# Edits to a nanobody against a SnoaL-like domain-containing protein

The target is a SnoaL-like domain-containing protein from Pseudonocardiaceae.

Target sequence: MPERTKATLDEFFRRMSTGDTDGATELFADSVAWDIPGATDLVPWIGPRRNRAEIREFYDLLDKGLIKDRFDVERVFVDGPHAVAVGRLRSTIRSTGKVIQTAFSLEFEVDDDGRITKYLMLEDSWHVANAVQP

Starting nanobody, numbered sequentially rather than by an antibody scheme: QLQLVESGGGLVQPGGSLRLSCAASGFTVISNTMAWVRQPHGKGLEYIATIGANAGIPWYSDSVKGRFTISRDNAKNTLYLQMNSLKPEDTAMYYCAKTDPWDDEGLGIDYKGQGTQVTVSS

All structures and binding outcomes here are computed predictions, without experimental support.

## Threonine 50 to tyrosine

Binder Thr50, at the base of CDR2, hydrogen-bonds to Asp72 on a target strand. Put simply, changing it to tyrosine is predicted to make the binder stick far less tightly. The mutant has no reliable pose, probably because the ring cannot fit where a short hydroxyl side chain meets the carboxylate.

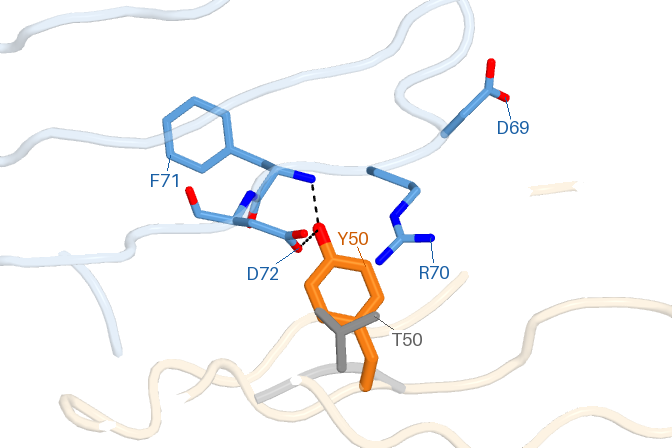
Threonine 50 to tyrosine near target Arg70 and Asp72, with the old side chain gray, the new one orange and target residues blue. Here and below, any dashes link polar atoms that lie close in one sampled model; the text counts only contacts that most of the models share.

## Glycine 52 to phenylalanine

Binder Gly52, in CDR2, grazes target Val73. The change to phenylalanine seems to hurt predicted binding severely. No dependable complex emerges, suggesting that the loop lies too close to the target strand to admit a bulky side chain.

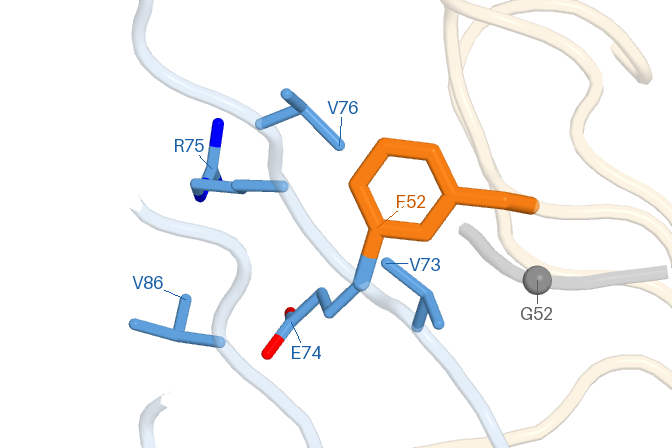
Glycine 52 to phenylalanine beside target Val73 through Val76.

## Isoleucine 57 to methionine, aspartate 104 to glutamate, glycine 106 to tryptophan

Binder Ile57 rests against target Phe13 and Val73. In CDR3, Asp104 hydrogen-bonds to target Gln101, while Gly106 has no consistent partner. Carrying all three edits, the binder is predicted to bind far worse than the incumbent, the best design so far. Its placement becomes uncertain. Each edit lengthens a side chain, so crowding is plausible, but none can be singled out.

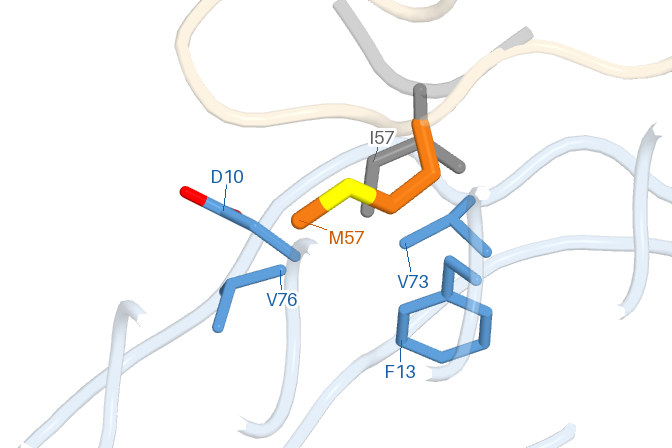
Isoleucine 57 to methionine near target Phe13 and Val73.

## Alanine 55 to tryptophan

Binder Ala55, in CDR2, only brushes target Val76. With tryptophan installed, the mutant is expected to be a superior binder, and it becomes the incumbent. The indole lies against target Lys6 and Asp10 on a helix and Val76 and Val78 on a strand, also hydrogen-bonding to Asp10. It likely fills a groove that offers both nonpolar surface and an acceptor for the ring NH.

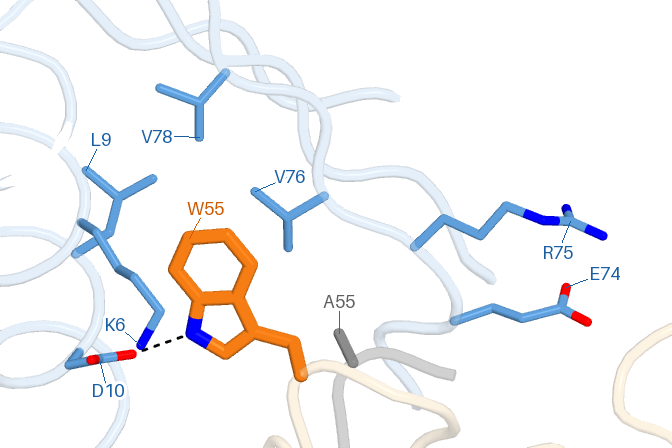
Alanine 55 to tryptophan among target Lys6, Asp10, Val76 and Val78.

## Tryptophan 102 to phenylalanine

Binder Trp102, in CDR3, leans on target Arg88 and Ala103. Phenylalanine is evaluated in its place, and the predicted effect is neutral, so the incumbent stays. The smaller ring keeps no persistent contact, while binder Asp104 gains a backbone hydrogen bond to target Gln101. The tryptophan's packing may be worth little.

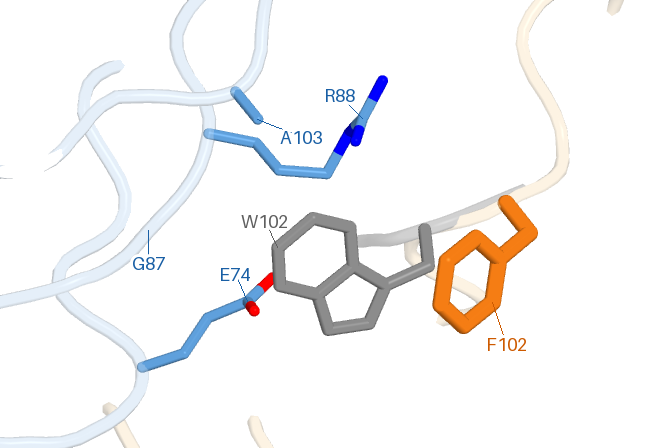
Tryptophan 102 to phenylalanine near target Arg88 and Ala103.

## Isoleucine 57 to valine

Binder Ile57, in CDR2, touches Phe13 on the target helix and Val73 on the strand. Once valine replaces it, binding is expected to increase, and the edit is carried forward. Valine keeps both partners, and binder Pro58 now meets target Ser17. A shorter branched side chain may let the loop settle closer while still covering the hydrophobic patch.

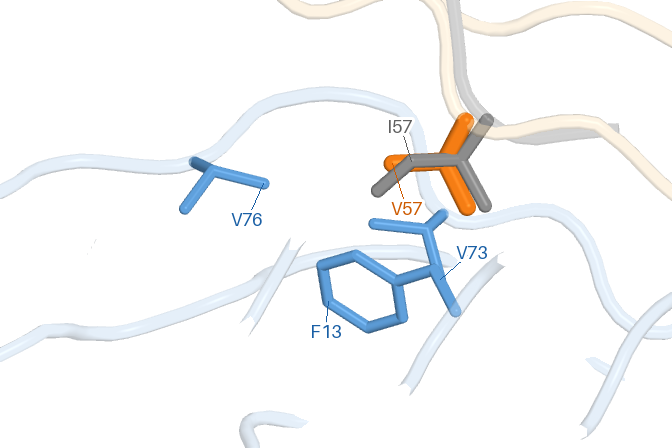
Isoleucine 57 to valine with target Phe13, Val73 and Val76.

## Tryptophan 55 to alanine

Binder Trp55 now contacts target Lys6, Leu9, Asp10, Val76 and Val78, with its hydrogen bond to Asp10. Put simply, returning to alanine makes the modelled binder stick far less tightly. Ala55 reaches only target Val76. Binder Ala53 also loses its backbone bond to target Glu74, and binder Pro58 and Lys65 leave target Ser17, suggesting that the indole steadies the wider interface.

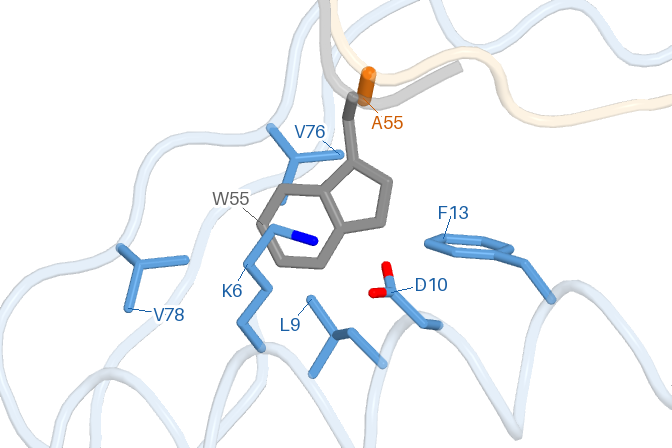
Tryptophan 55 to alanine among target Lys6, Leu9, Asp10 and Val76.

## Alanine 53 to valine

Binder Ala53, in CDR2, forms a backbone-to-backbone hydrogen bond with target Glu74. Carrying valine here, the binder is predicted to bind far worse than the incumbent. It adopts a different pose, with Val53 against target Asp72. Branching near the backbone may disturb the pairing in this sequence context, although the contacts do not establish a cause.

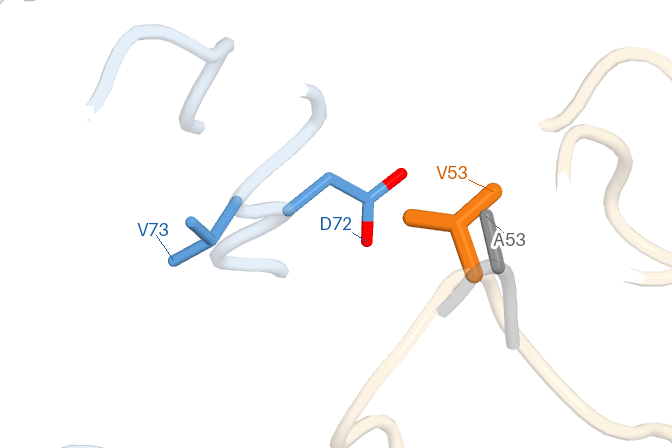
Alanine 53 to valine near target Asp72 and Val73, with the old binder laid onto the new pose.

## Threonine 33 to serine, alanine 53 to valine, glutamate 105 to aspartate

Binder Thr33, in CDR1, skims target Glu74, the backbone partner of binder Ala53. Binder Glu105 has no stable contact. With these edits installed, the mutant is expected to be a roughly equivalent binder, and it is not adopted.

Ser33 still skims the target and Asp105 remains free, while binder Pro58 loses target Ser17. Val53 keeps the backbone bond and rests on target Arg75. Valine can therefore fit here, but the contacts do not explain how the accompanying edits permit it.

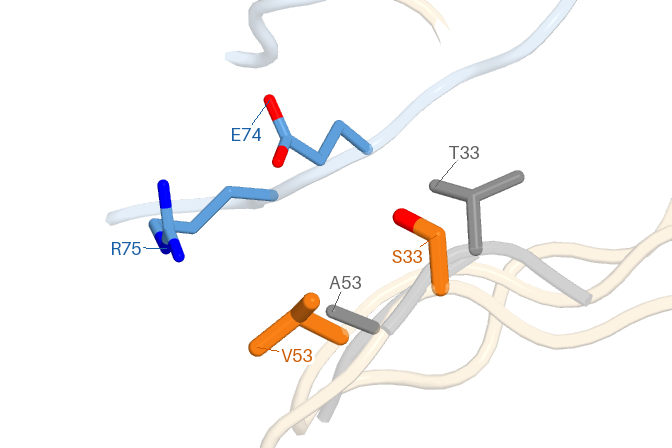
Alanine 53 to valine and threonine 33 to serine beside target Glu74 and Arg75.

## Tryptophan 102 to phenylalanine, in the Val57 background

In the incumbent, binder Trp102 lies against target Arg88. Phenylalanine is evaluated again, and the computed verdict is neutral, leaving the incumbent unchanged. The ring's contact disappears, as do those of binder Pro58 with target Ser17 and binder Pro101 with target Glu74. All appear dispensable, so the Pro58 contact probably does not explain the earlier benefit of Val57.

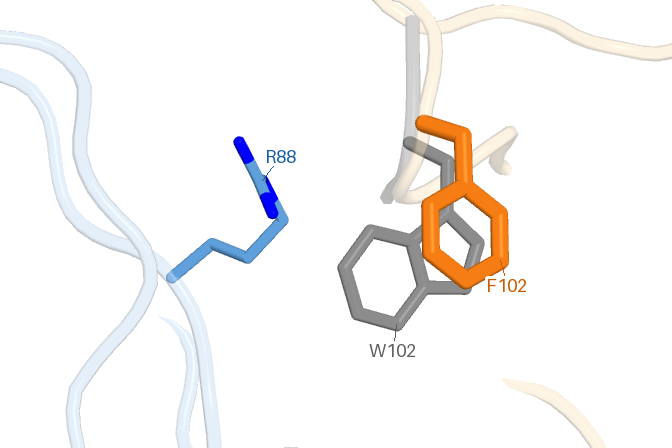
Tryptophan 102 to phenylalanine beside target Arg88.

## Serine 31 to aspartate, asparagine 54 to aspartate, tryptophan 102 to phenylalanine

Binder Ser31 in CDR1 and Asn54 in CDR2 lightly touch target Arg75, while binder Trp102 meets target Arg88. The combined change seems to help predicted binding, and all three edits enter the incumbent.

Asp54 forms a salt bridge with target Arg75, which Asp31 only grazes. Phe102 has no lasting partner, and the same proline contacts lapse as before. Because the phenylalanine edit is neutral alone, charge pairing with the arginine is the likeliest explanation, though neither aspartate is tested separately.

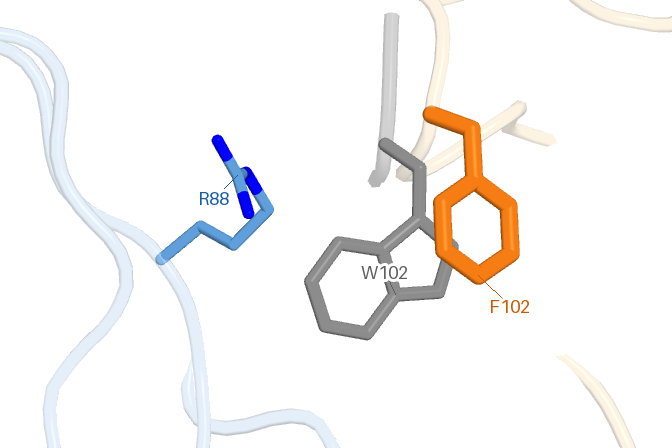
Tryptophan 102 to phenylalanine, one of this mutant's edits, near target Arg88.

## Aspartate 54 to arginine, tryptophan 55 to leucine, valine 57 to isoleucine

Binder Asp54 pairs with target Arg75, Trp55 occupies the groove between helix and strand, and Val57 covers target Phe13 and Val73. Once all three are replaced, binding is expected to fall far below the incumbent's. No trustworthy pose results. Charge repulsion, a poorly filled groove and the return of the less favored isoleucine could all contribute.

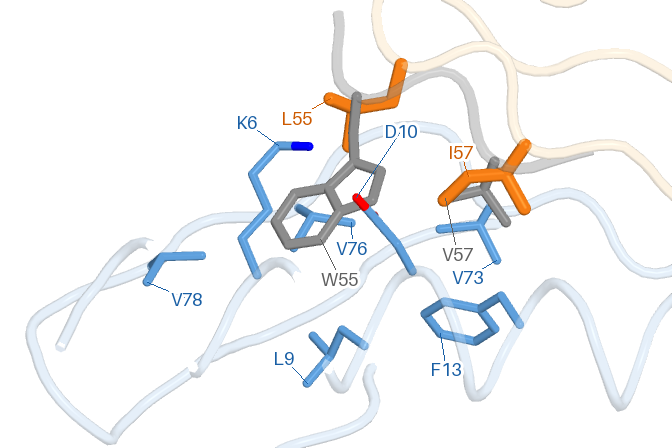
Tryptophan 55 to leucine and valine 57 to isoleucine near target Asp10, Phe13, Val73 and Val76.

## Tryptophan 55 to leucine

Binder Trp55 spans target Lys6, Leu9, Asp10, Phe13, Val76 and Val78. Put simply, leucine is predicted to make the binder stick less tightly. It touches only target Val76 and cannot hydrogen-bond to Asp10. Hydrophobicity alone seems insufficient without the indole's reach across to the helix.

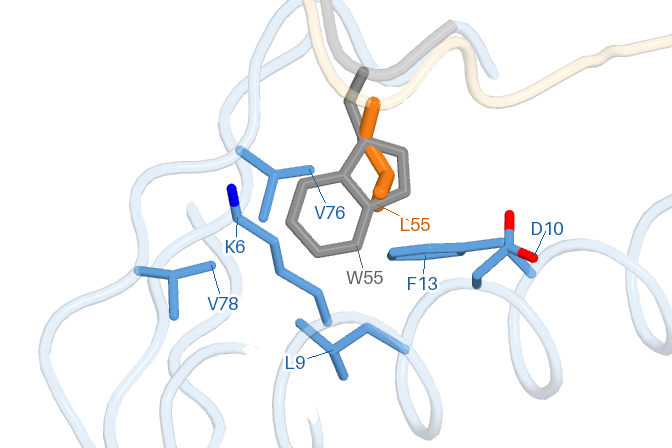
Tryptophan 55 to leucine among target Leu9, Asp10, Phe13 and Val76.

## Aspartate 54 to arginine, proline 58 to serine, tryptophan 59 to glutamine

Binder Asp54 bridges to target Arg75, Pro58 brushes target Ser17, and Trp59 lies on target strand residues Arg70 and Phe71. Carrying these edits, the binder is predicted to bind far worse than the incumbent. It cannot be placed reliably. Facing positive charges, a looser backbone and lost aromatic packing are plausible causes that this mutant does not separate.

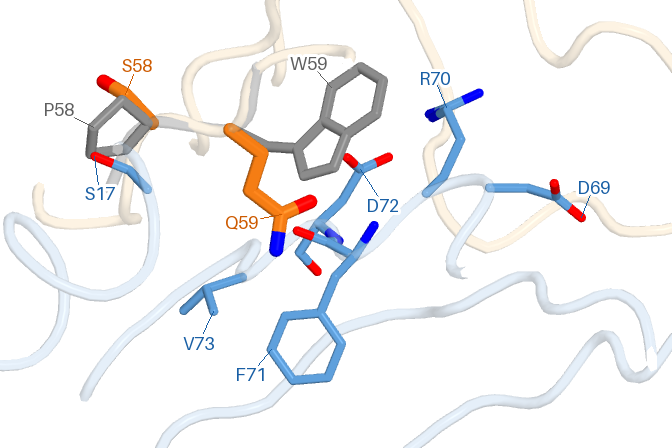
Tryptophan 59 to glutamine and proline 58 to serine near target Ser17, Arg70 and Phe71, with the mutant laid onto the earlier pose.

## Threonine 33 to asparagine, threonine 50 to arginine, tryptophan 59 to leucine

Binder Thr33 grazes target Glu74, Thr50 hydrogen-bonds to target Asp72, and Trp59 covers target Arg70 and Phe71. With these edits installed, the mutant is expected to be a far inferior binder. Its pose is unresolved. Arginine could complement the aspartate's charge but, like tyrosine, may be too large here, although the other edits could equally be responsible.

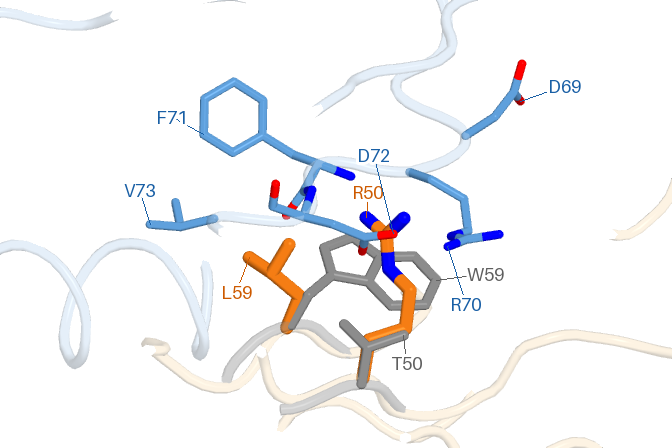
Tryptophan 59 to leucine and threonine 50 to arginine near target Arg70, Phe71 and Asp72, with the mutant laid onto the earlier pose.

## Tryptophan 59 to tyrosine

Binder Trp59, at the far flank of the CDR2 loop, sits against target Arg70 and Phe71. Tyrosine is evaluated here, and the predicted effect is unfavorable. It retains both partners and hydrogen-bonds to the backbone of target Lys68. Binder Tyr47 and the backbone of binder Leu107 also gain hydrogen bonds to target Arg70. These contacts do not explain the decline, though the broader indole may bury more surface.

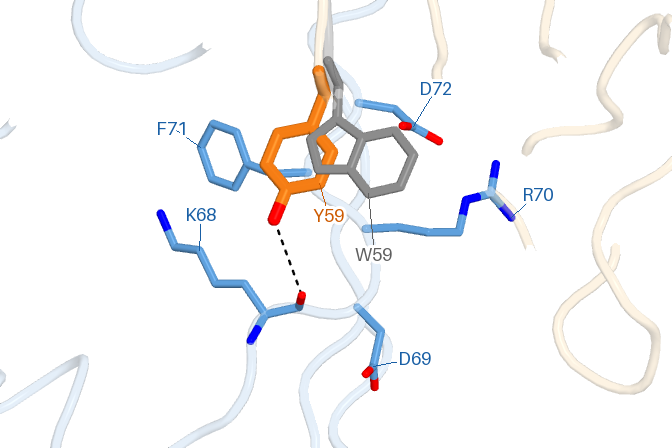
Tryptophan 59 to tyrosine beside target Lys68, Arg70 and Phe71.

## Valine 57 to proline, tryptophan 59 to serine, aspartate 104 to serine

Binder Val57 meets target Phe13 and Val73, and Trp59 meets target Arg70 and Phe71. Binder Asp104 makes a salt bridge with target Arg88 and a backbone hydrogen bond to target Gln101. The triple change seems to hurt predicted binding greatly. No convincing complex remains, perhaps because proline distorts the backbone while the serines give up packing and charge.

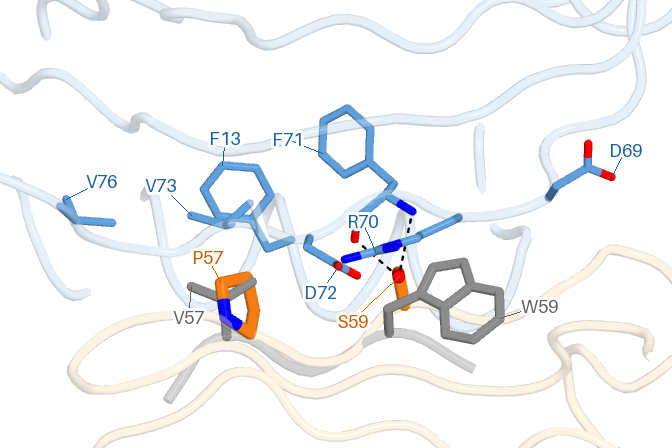
Tryptophan 59 to serine and valine 57 to proline near target Phe13, Arg70, Phe71 and Val73.

## Aspartate 54 to serine, valine 57 to tyrosine, aspartate 104 to tyrosine

Binder Asp54 and Asp104 pair with target Arg75 and Arg88, respectively, and binder Val57 covers target Phe13 and Val73. Once these edits are made, binding is expected to decrease sharply relative to the incumbent.

Both salt bridges vanish: Ser54 merely grazes its arginine, while Tyr104 rests against its own and keeps the backbone bond to target Gln101. Tyr57 reaches target Leu9, Asp10, Phe13, Val73 and Val76 and hydrogen-bonds to Asp10, but binder Trp55 loses target Leu9 and Asp10. Competition for the groove may compound the loss of charge pairing.

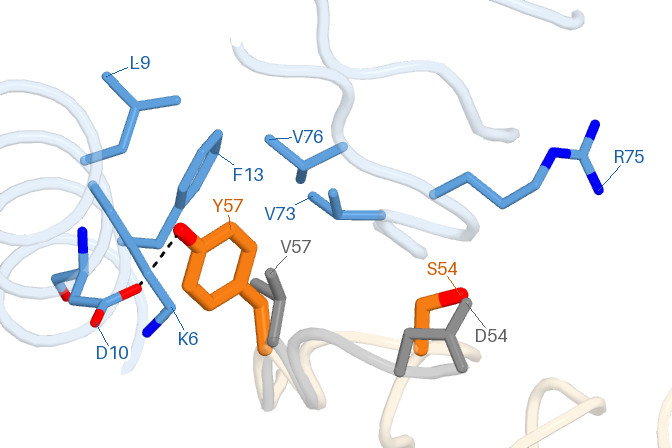
Valine 57 to tyrosine and aspartate 54 to serine near target Leu9, Asp10, Phe13 and Arg75.

## The final design

The best design carries serine 31 to aspartate, asparagine 54 to aspartate, alanine 55 to tryptophan, isoleucine 57 to valine and tryptophan 102 to phenylalanine. Its interface is confidently modelled, and it is predicted to bind far better than the starting nanobody.

Final sequence: QLQLVESGGGLVQPGGSLRLSCAASGFTVIDNTMAWVRQPHGKGLEYIATIGADWGVPWYSDSVKGRFTISRDNAKNTLYLQMNSLKPEDTAMYYCAKTDPFDDEGLGIDYKGQGTQVTVSS

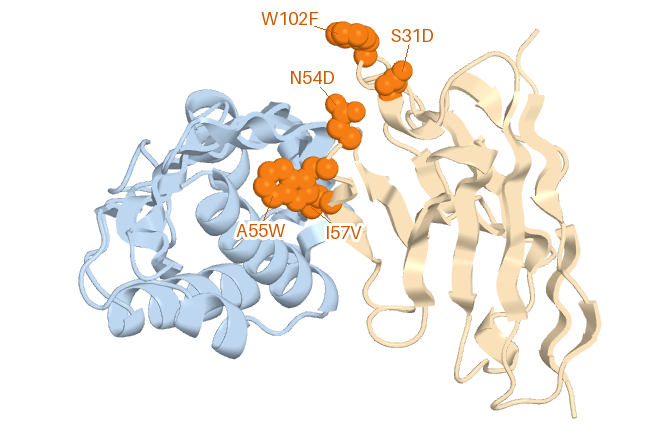
The final complex, with the target pale blue, the binder pale orange and side chains that differ from the start as orange spheres.

## What this target wants from a binder

The predictions favor an interface carried by CDR2 and its flanks. On the binder, they prefer tryptophan at 55 to span the groove and hydrogen-bond to target Asp10, a compact valine at 57 against target Phe13 and Val73, and tryptophan at 59 over target Arg70 and Phe71. Along the target strand they favor small binder residues: Thr50 for its hydrogen bond to target Asp72, Gly52 for clearance, and Ala53 where the backbones pair. Aspartates at binder positions 54 and 104 complement target Arg75 and Arg88, although their support comes only from combined edits. Position 102 accepts either tryptophan or phenylalanine.

The predictions disfavor bulk at binder positions 50 and 52, smaller side chains at 55 and 59, and valine at 53 on its own. Less certainly, they argue against removing the salt bridges or crowding Trp55 from position 57, even when the replacement adds contacts of its own.